# Redesigning a minibinder against a Sporichthya ester cyclase

The target is an ester cyclase from Sporichthya.

Target sequence: MSENVAAVEAALECLNKGDLDGYMALYSADAQFVGYPADVPANVAGVKAFYAGLLAGIPDLDVEAIDIFAAGARVVVRFAITGHHEGELLGAARTGHAISFEGLSILYFQDGKVAHRVTRSDENALLVQIGIIPTPSSTSG

Starting minibinder sequence: LPERRREFEVSKDMYLRLVKFLKNEDAASARNVARMMTRHASLDGEIATVALTKSELEVGIEVLAPHGELASGAEAMKEGLAQ

Predicted structure:
């Protein structure tokens, strides 16, 4: 198993325990991020604050690496996020609804840390689940 | 065929405490119970209804046994297992 894959798996265990400092230790201090909401600063501090908000809004947050592999200095993760909307999240008051969505990330390692992260996730599913946008209609005209 | 899931009820507070506790266990099987709880719970007001398989309930009950502060959670799991 790649040392980089093991590092990502260990960081996800920290996140699942609510140890955000342990999770963020995966990234270099000047890491660059792509794929987070536009109002999140695309740096370590901004992404850390974003995850702090997720943990507050979803106190039972679980992130599973459904598939994970290395290709050179890159690690690809297909992840699933589950839990319940039991705190304020993205401006929405708790709804109690189940949270369930997936995403993909490419993590670019440099000197044993992630220097770049590119993520694409089903954020529209999250926004529907917490009531910010309506469920897409297929039958109403 | 997926193994049958059996339901148990706990307070929302106990649900969150059980999930947090099990996520911090060294045993991967205990952490998997926490994961399955987050996937198979329905939270309505102050009650969580959780559906776990027989094997997941057995792991949860065993892991929780020495932890009296979580005893009502373990007892609820035993009620689910008995179904």
């Amino acid at each position: 198993m790649s040392e980089n894959v093991a590092a990502v798996e260990a960081a996800l265990e920290c996140l699942n325990k609510g140890d955000l400092d342990g999770y963020m230790a995966l990234y270099s201090a000047d890491a660059q991020f792509v794929g987070y909401p536009a109002d999140v600063p695309a740096n370590v501090a901004g992404v850390k604050a974003f995850y702090a908000g997720l943990l507050a809004g979803i106190p039972d947050l679980d992130v599973e690496a459904i598939d994970i592999f290395a290709a050179g200095a890159r690690v690809v993760v297909r992840f699933a996020i589950t839990g319940h909307h039991e705190g304020e999240l993205l401006g929405a008051a708790r709804t109690g609804h189940a949270i369930s969505f997936e995403g993909l990330s490419i993590l670019y390692f440099q000197d044993g840390k992630v220097a770049h992260r590119v993520t694409r996730s089903d954020e529209n599913a999250l926004l529907v689940q917490i009531g910010i946008i309506p469920t897409p209609s297929s039958t109403s005209g | 065929l997926p193994e049958r899931r059996r339901e148990f009820e706990v307070s929302k507070d106990m649900y969150l405490r059980l999930v947090k506790f099990l996520k911090n266990e060294d045993a991967a099987s205990a952490r998997n119970v926490a994961r399955m709880m987050t996937r198979h719970a329905s939270l309505d007001g102050e009650i969580a209804t959780v559906a776990l398989t027989k094997s997941e309930l057995e792991v949860g009950i065993e892991v929780l046994a020495p932890h009296g502060e979580l005893a009502s959670g373990a007892e609820a799991m035993k009620e689910g297992l008995a179904q």

Every structure and outcome here is a computed prediction, not a laboratory measurement.

## Round 1: L16Y and A41N

Leu16, in the binder's first helix, rests against the target's Pro59 and Asp60, while Ala41, on its second strand, makes a backbone hydrogen bond to target His84. With tyrosine and asparagine in their places, the design scores far below the start.

Tyr16 extends to target Glu86 and Asn41 bonds to His84. However, binder Lys12 and Leu43 stop packing against Glu86, and binder Lys23 loses its salt bridge to target Asp62. Either change could be unsettling the interface.

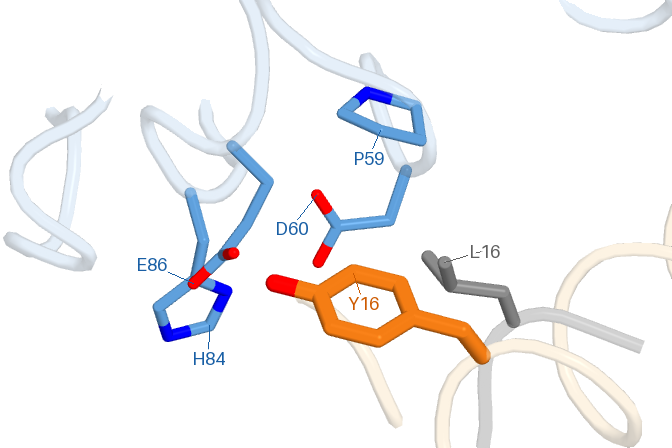
L16Y, with the old side chain in gray, the new one in orange, and target Pro59, Asp60, His84 and Glu86 in blue. The close-ups each come from a single predicted structure, whose polar contacts are dashed; the text goes by what most predictions agree on, which may be fewer bonds.

## Round 2: L16F

The same binder leucine, beside target Pro59 and Asp60, now becomes phenylalanine. This design is superior by the score and becomes the current lead.

Phe16 keeps the old contacts and adds target Glu86. The larger ring probably covers more of this surface without disturbing its neighbors.

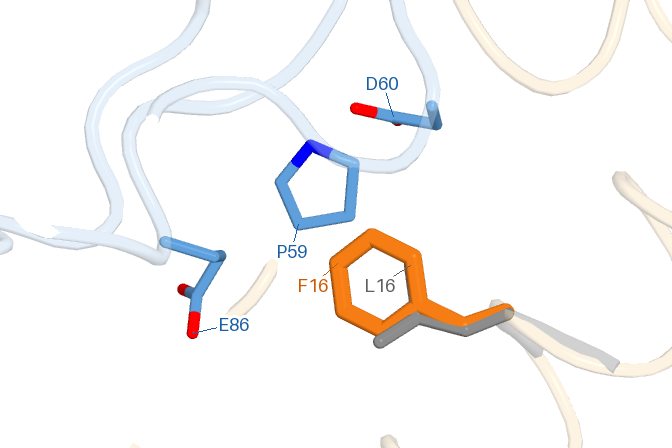
L16F beside target Pro59, Asp60 and Glu86.

## Round 3: T38R and R39Y

In the binder's second helix, Thr38 touches target Asp60 and hydrogen-bonds to Thr82. Its neighbor Arg39 lies against that threonine and forms a salt bridge with target Glu64. Changing both is expected to hurt badly.

The variant cannot be placed reliably on the target. Arginine may be too bulky at 38, and tyrosine at 39 gives up a charge that complements Glu64.

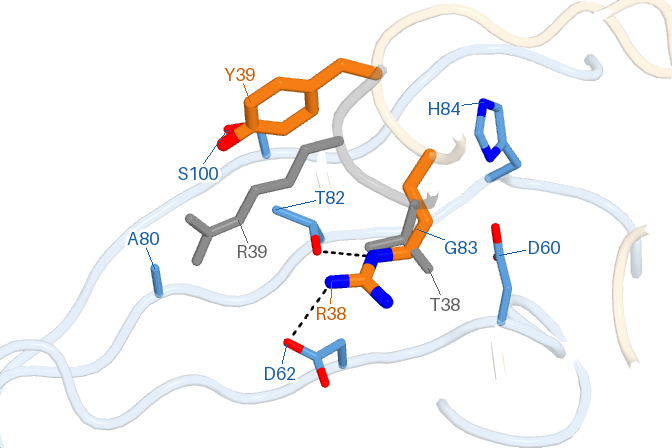
T38R and R39Y among target residues including Asp60, Asp62, Thr82 and His84.

## Round 4: R35K

Binder Arg35, also in the second helix, forms salt bridges with target Asp62 and Glu64 and hydrogen-bonds to the Val63 backbone. Lysine here scores below the current lead.

Lys35 only grazes the two acids. Positive charge alone seems insufficient: arginine's broad guanidinium group can donate hydrogen bonds across a span that lysine's amine cannot cover.

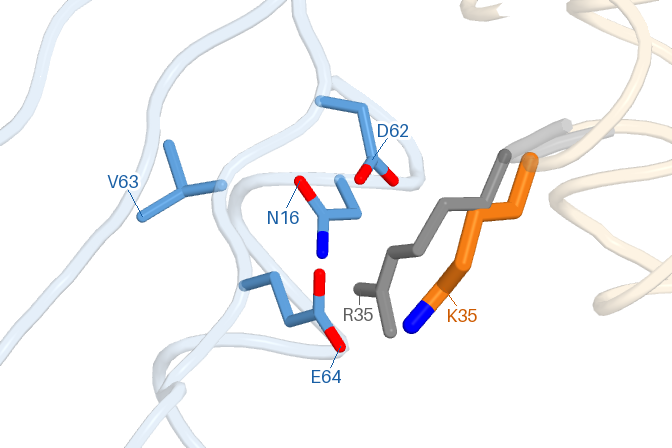
R35K with target Asn16, Asp62, Val63 and Glu64.

## Round 5: N24Q and L43K

Asn24, in the binder's first helix, touches target Lys17, and Leu43, on the second strand, sits against target His84 and Glu86. The glutamine and lysine variant is far inferior by the score.

Gln24 adds a hydrogen bond to the Lys17 backbone. Lys43 trades its packing for a salt bridge with Glu86, close to the target's positive Arg94. Binder Lys12 also stops packing against Glu86, and binder Arg35 loses its bridge to target Glu64. Repulsion and lost packing may outweigh the new bonds.

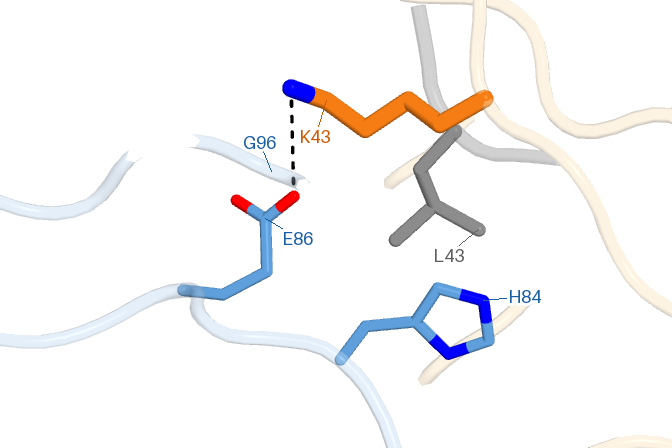
L43K near target His84, Glu86 and Gly96.

## Round 6: L43I and E56D

Binder Leu43, against target His84 and Glu86, becomes isoleucine. Glu56, in the binder's third helix with no steady target contact, becomes aspartate. The pair scores above the current lead, and both changes carry forward.

Ile43 touches the same residues and Asp56 still has no steady partner, so the contacts do not explain the gain. Isoleucine's preference for strands might contribute.

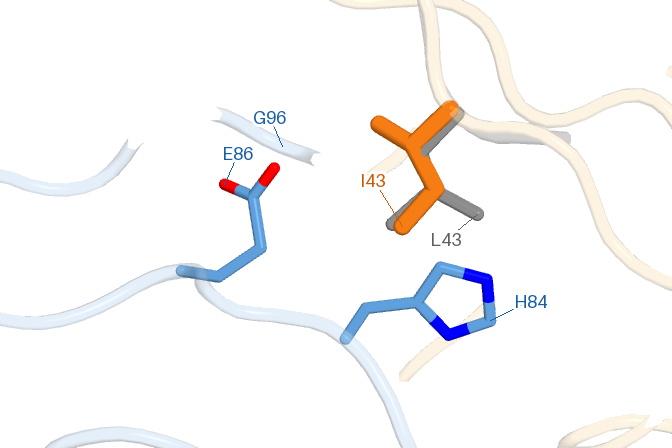
L43I alongside target His84, Glu86 and Gly96.

## Round 7: K23R and R35G

In the current lead, first-helix Lys23 pairs with target Asp62 and hydrogen-bonds to the Leu61 backbone. Binder Arg35 spans target Asp62 to Glu64. Replacing them with arginine and glycine is expected to hurt greatly.

Arg23 bonds to the backbone of target Asn16, Pro59 and Leu61 but has no bridge to Asp62, which Gly35 scarcely reaches. Binder Thr38 and Arg39 pick up contacts with that aspartate, while binder Ile43 loses target Glu86. The rearrangement apparently cannot replace what the original side chains provide.

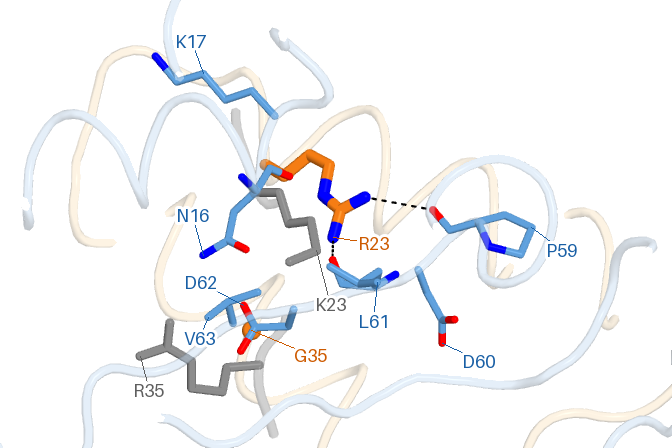
K23R and R35G with target Asn16, Lys17 and Pro59 through Val63.

## Round 8: N24Y and R39D

Tyrosine replaces binder Asn24, next to target Lys17, and aspartate replaces binder Arg39, which contacts target Glu64 and Thr82. The result scores far below the current lead.

No dependable arrangement of the complex emerges. Asp39 would plausibly repel Glu64, though the bulky Tyr24 may share the blame.

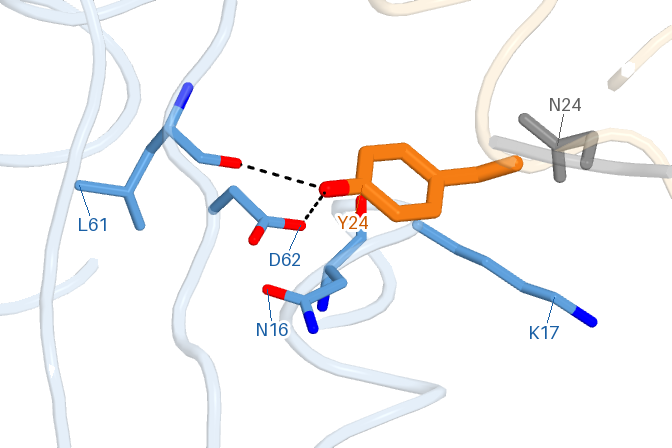
N24Y near target Asn16, Lys17, Leu61 and Asp62.

## Round 9: R39K and S42T

Binder Arg39, the partner of target Glu64 and Thr82, now becomes lysine. Ser42, a binder strand residue that brushes target His84, becomes threonine. Together they are expected to help, and this design takes over as the current lead.

Both new residues keep their predecessors' contacts. Binder Thr38 gains packing against target Asp62, while binder Arg35 loses its bridge to Glu64. These shifts offer no clear explanation, and neither change can be credited alone.

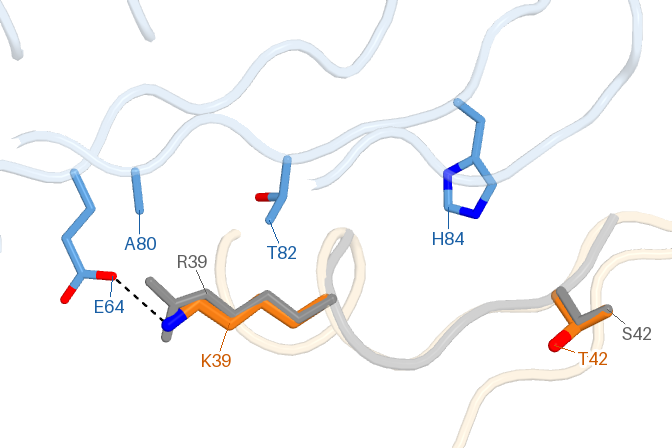
R39K and S42T with target Glu64, Ala80, Thr82 and His84.

## Round 10: V19A and R35D

Val19, in the binder's first helix, leans on target Asp60, and binder Arg35 lies along target Asp62, Val63 and Glu64. By the score, the alanine and aspartate version is greatly inferior.

Its position on the target is uncertain. Asp35 would put a negative charge beside two acids, and the smaller Ala19 probably gives up packing.

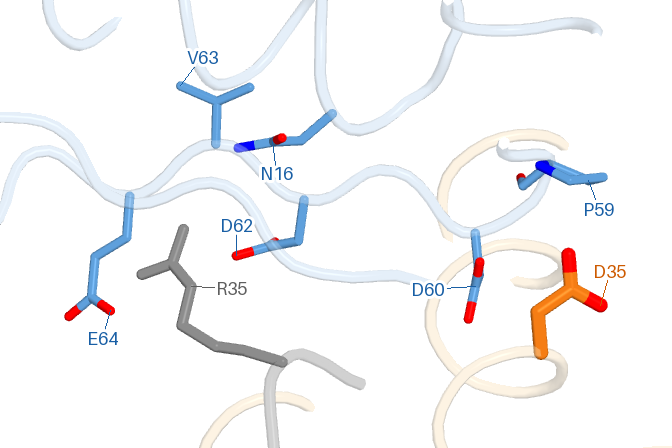
R35D, laid onto the earlier design's pose, near target Asp60, Asp62, Val63 and Glu64.

## Round 11: F16Y and K23R

Binder Phe16 covers target Pro59, Asp60 and Glu86, while binder Lys23 holds target Leu61 and Asp62. Swapping in tyrosine and arginine leaves the design scoring far below the current lead.

Tyr16 keeps the ring's contacts. Arg23 bonds to the backbone of target Asn16, Asp60 and Leu61 without bridging to Asp62, and binder Ile43 slips off Glu86. The missing bridge or a poorly accommodated hydroxyl could be responsible, but neither change is ever tested alone.

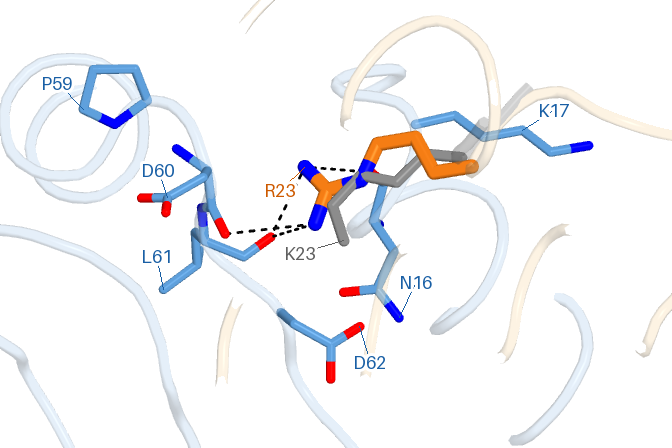
K23R beside target Asn16, Asp60, Leu61 and Asp62.

## Round 12: F16L

Binder Phe16, in contact with target Pro59, Asp60 and Glu86, returns to the original leucine. This single change is expected to hurt substantially.

Leu16 now reaches only Asp60. Together with round 2, this suggests that the ring matters because it spans the gap from Pro59 to Glu86.

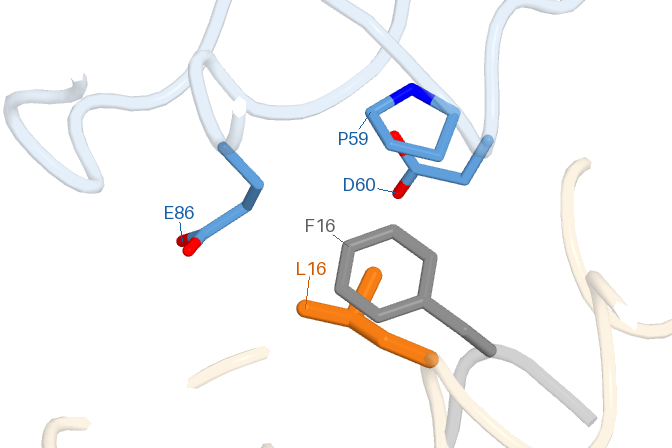
F16L with target Pro59, Asp60 and Glu86.

## Round 13: Y15F and N24I

Tyr15, in the binder's first helix, rests against target Asp60 and hydrogen-bonds to it, while binder Asn24 touches target Lys17. Making both nonpolar gives a design that is inferior by the score.

Ile24 still meets Lys17, but Phe15 only skims target Asp60 and His84. Binder Thr38 loses its packing, and binder Arg35 exchanges its bond to target Val63 for a bridge to Glu64. The missing tyrosine hydroxyl is a plausible cause, although Ile24 cannot be excluded.

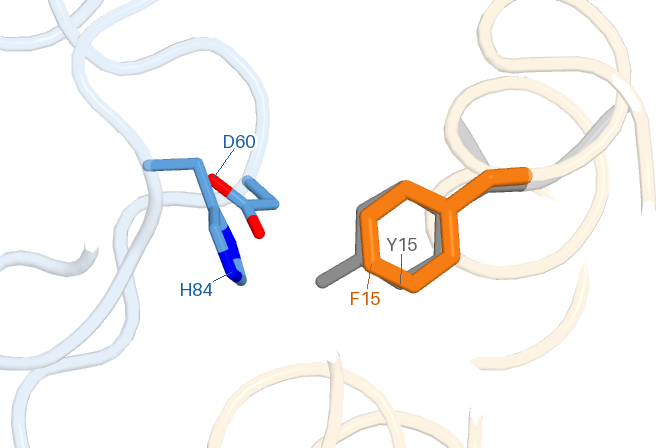
Y15F next to target Asp60 and His84.

## Round 14: T38V and K39R

Binder Thr38 touches target Asp60 and Asp62 and hydrogen-bonds to Thr82; binder Lys39 contacts target Glu64 and Thr82. With valine and arginine, the design scores about level with the current lead, which stays.

Val38 sits against Asp60 and Thr82 without the hydrogen bond. Arg39 keeps the bridge to Glu64, and binder Arg35 regains its own. Size may matter more than the hydroxyl at 38, unless the two changes offset each other.

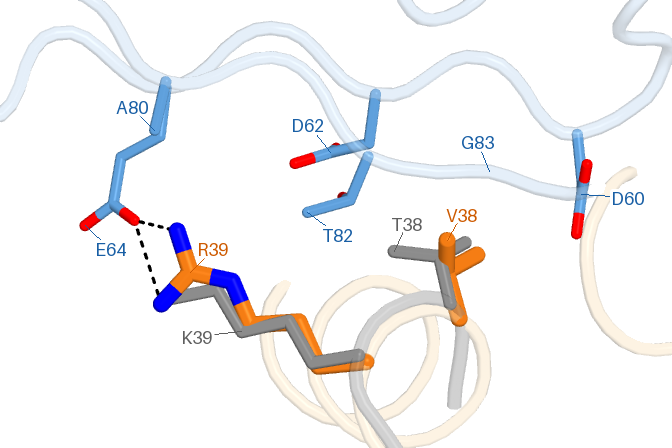
T38V and K39R with target Asp60, Asp62, Glu64 and Thr82.

## Round 15: A41S

Binder Ala41, which makes a backbone hydrogen bond to target His84, becomes serine. The score is essentially unchanged, and alanine is retained.

Ser41 makes the same bond, probably because a backbone interaction works with either small side chain.

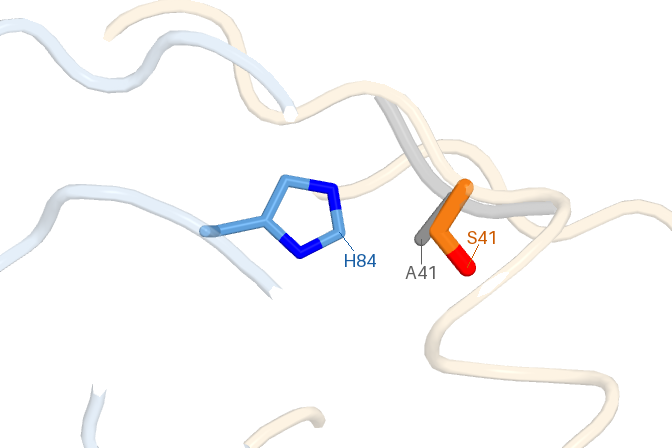
A41S beside target His84.

## Round 16: K12L and R35K

Lys12, in the binder's first helix, lies against target Glu86 and forms a salt bridge with it, near target Arg94. Binder Arg35 engages target Asp62 through Glu64. The leucine and lysine variant is far inferior by the score.

The prediction does not settle on a trustworthy complex. R35K already hurts on its own in round 4, and removing the Glu86 bridge likely adds to the cost.

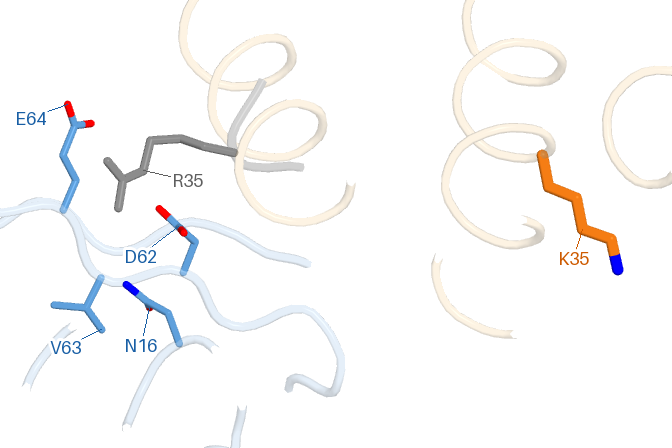
R35K, superimposed on the earlier design's pose, with target Asp62, Val63 and Glu64.

## Round 17: K12Y and G45E

Binder Lys12, paired with target Glu86, becomes tyrosine. Gly45, in a binder loop just within reach of target Arg94, becomes glutamate. These changes are expected to hurt severely.

Glu45 could in principle pair with Arg94, but there is no reliable placement to show it. Losing either lysine's charge or glycine's flexibility could explain the drop.

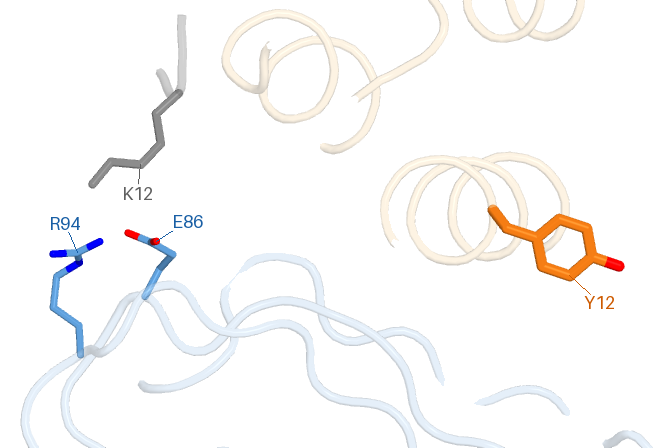
K12Y, overlaid on the earlier design's pose, near target Glu86 and Arg94.

## Round 18: K23D and G45N

Aspartate replaces binder Lys23, which bonds to target Leu61 and Asp62, and asparagine replaces binder Gly45 at the edge of target Arg94. The design scores far below the current lead.

How it would dock is unclear. Asp23 probably turns attraction to Asp62 into repulsion, and the loop may also need its glycine.

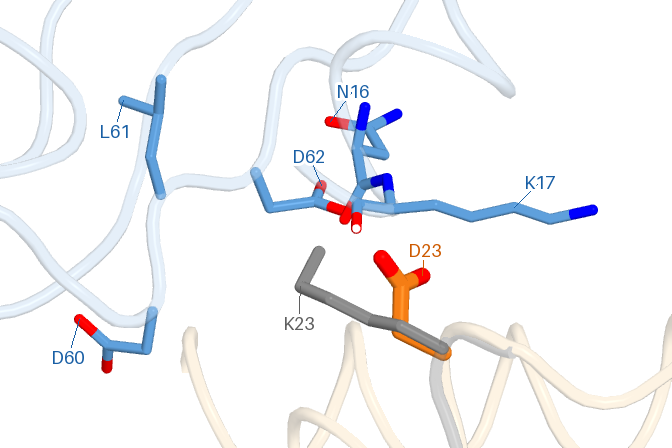
K23D, placed in the earlier design's pose, with target Asp60, Leu61 and Asp62.

## Round 19: R35G and A41M

Binder Arg35, stretched along target Asp62 to Glu64, becomes glycine, and binder Ala41, bonded to target His84, becomes methionine. The score marks this pair as greatly inferior.

The modelled complex is too uncertain for its contacts to be read. Stripping away the arginine side chain is a likely cost, and methionine may crowd His84.

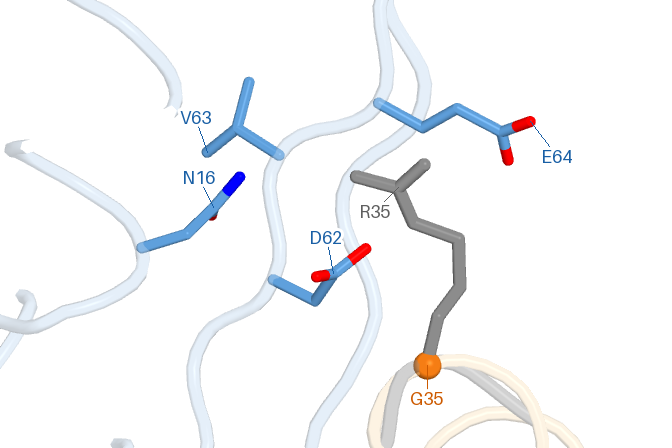
R35G, laid onto the earlier design's pose, beside target Asp62, Val63 and Glu64.

## The final design

The best design is the one from round 9, carrying L16F, R39K, S42T, L43I and E56D. It scores far above the start, and its interface is predicted with confidence.

Final sequence: LPERRREFEVSKDMYFRLVKFLKNEDAASARNVARMMTKHATIDGEIATVALTKSDLEVGIEVLAPHGELASGAEAMKEGLAQ

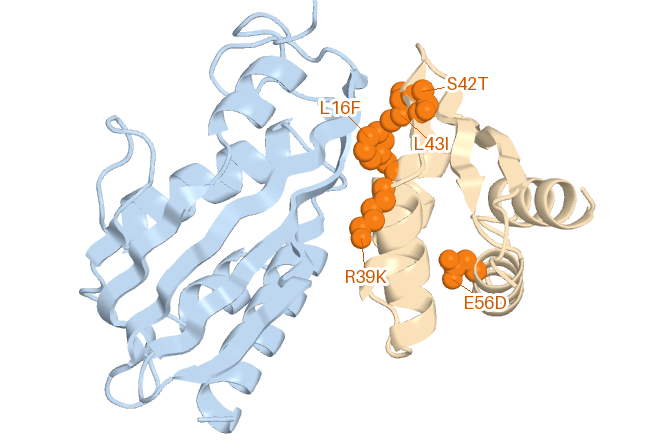
The final complex, with the target in pale blue, the binder in pale orange and side chains that differ from the start as orange spheres.

## What this target wants from a binder

The predictions favor positive side chains facing the target's acids: binder Lys12 at Glu86, Lys23 and Arg35 at Asp62, and lysine or arginine at position 39 for Glu64. Position 35 specifically prefers arginine, which also bonds to the target's Val63 backbone. Binder Arg31 pairs with target Glu13, but its importance is untested.

Around target Pro59 and Asp60, they favor close packing. Binder Phe16 has the clearest support, joined by Val19 and the hydrogen-bonding Tyr15. Elsewhere on the binder, compact threonine or valine suits position 38, small alanine or serine suits 41, and a branched nonpolar residue suits 43.

The predictions argue against shrinking binder Phe16 or replacing Arg35. On the less direct evidence of paired changes, they also disfavor acids at 23, 35 and 39, uncharged residues at 12, tyrosine at 16, arginine at 23, larger residues at 38, 41 and 45, and lysine at 43 near target Arg94.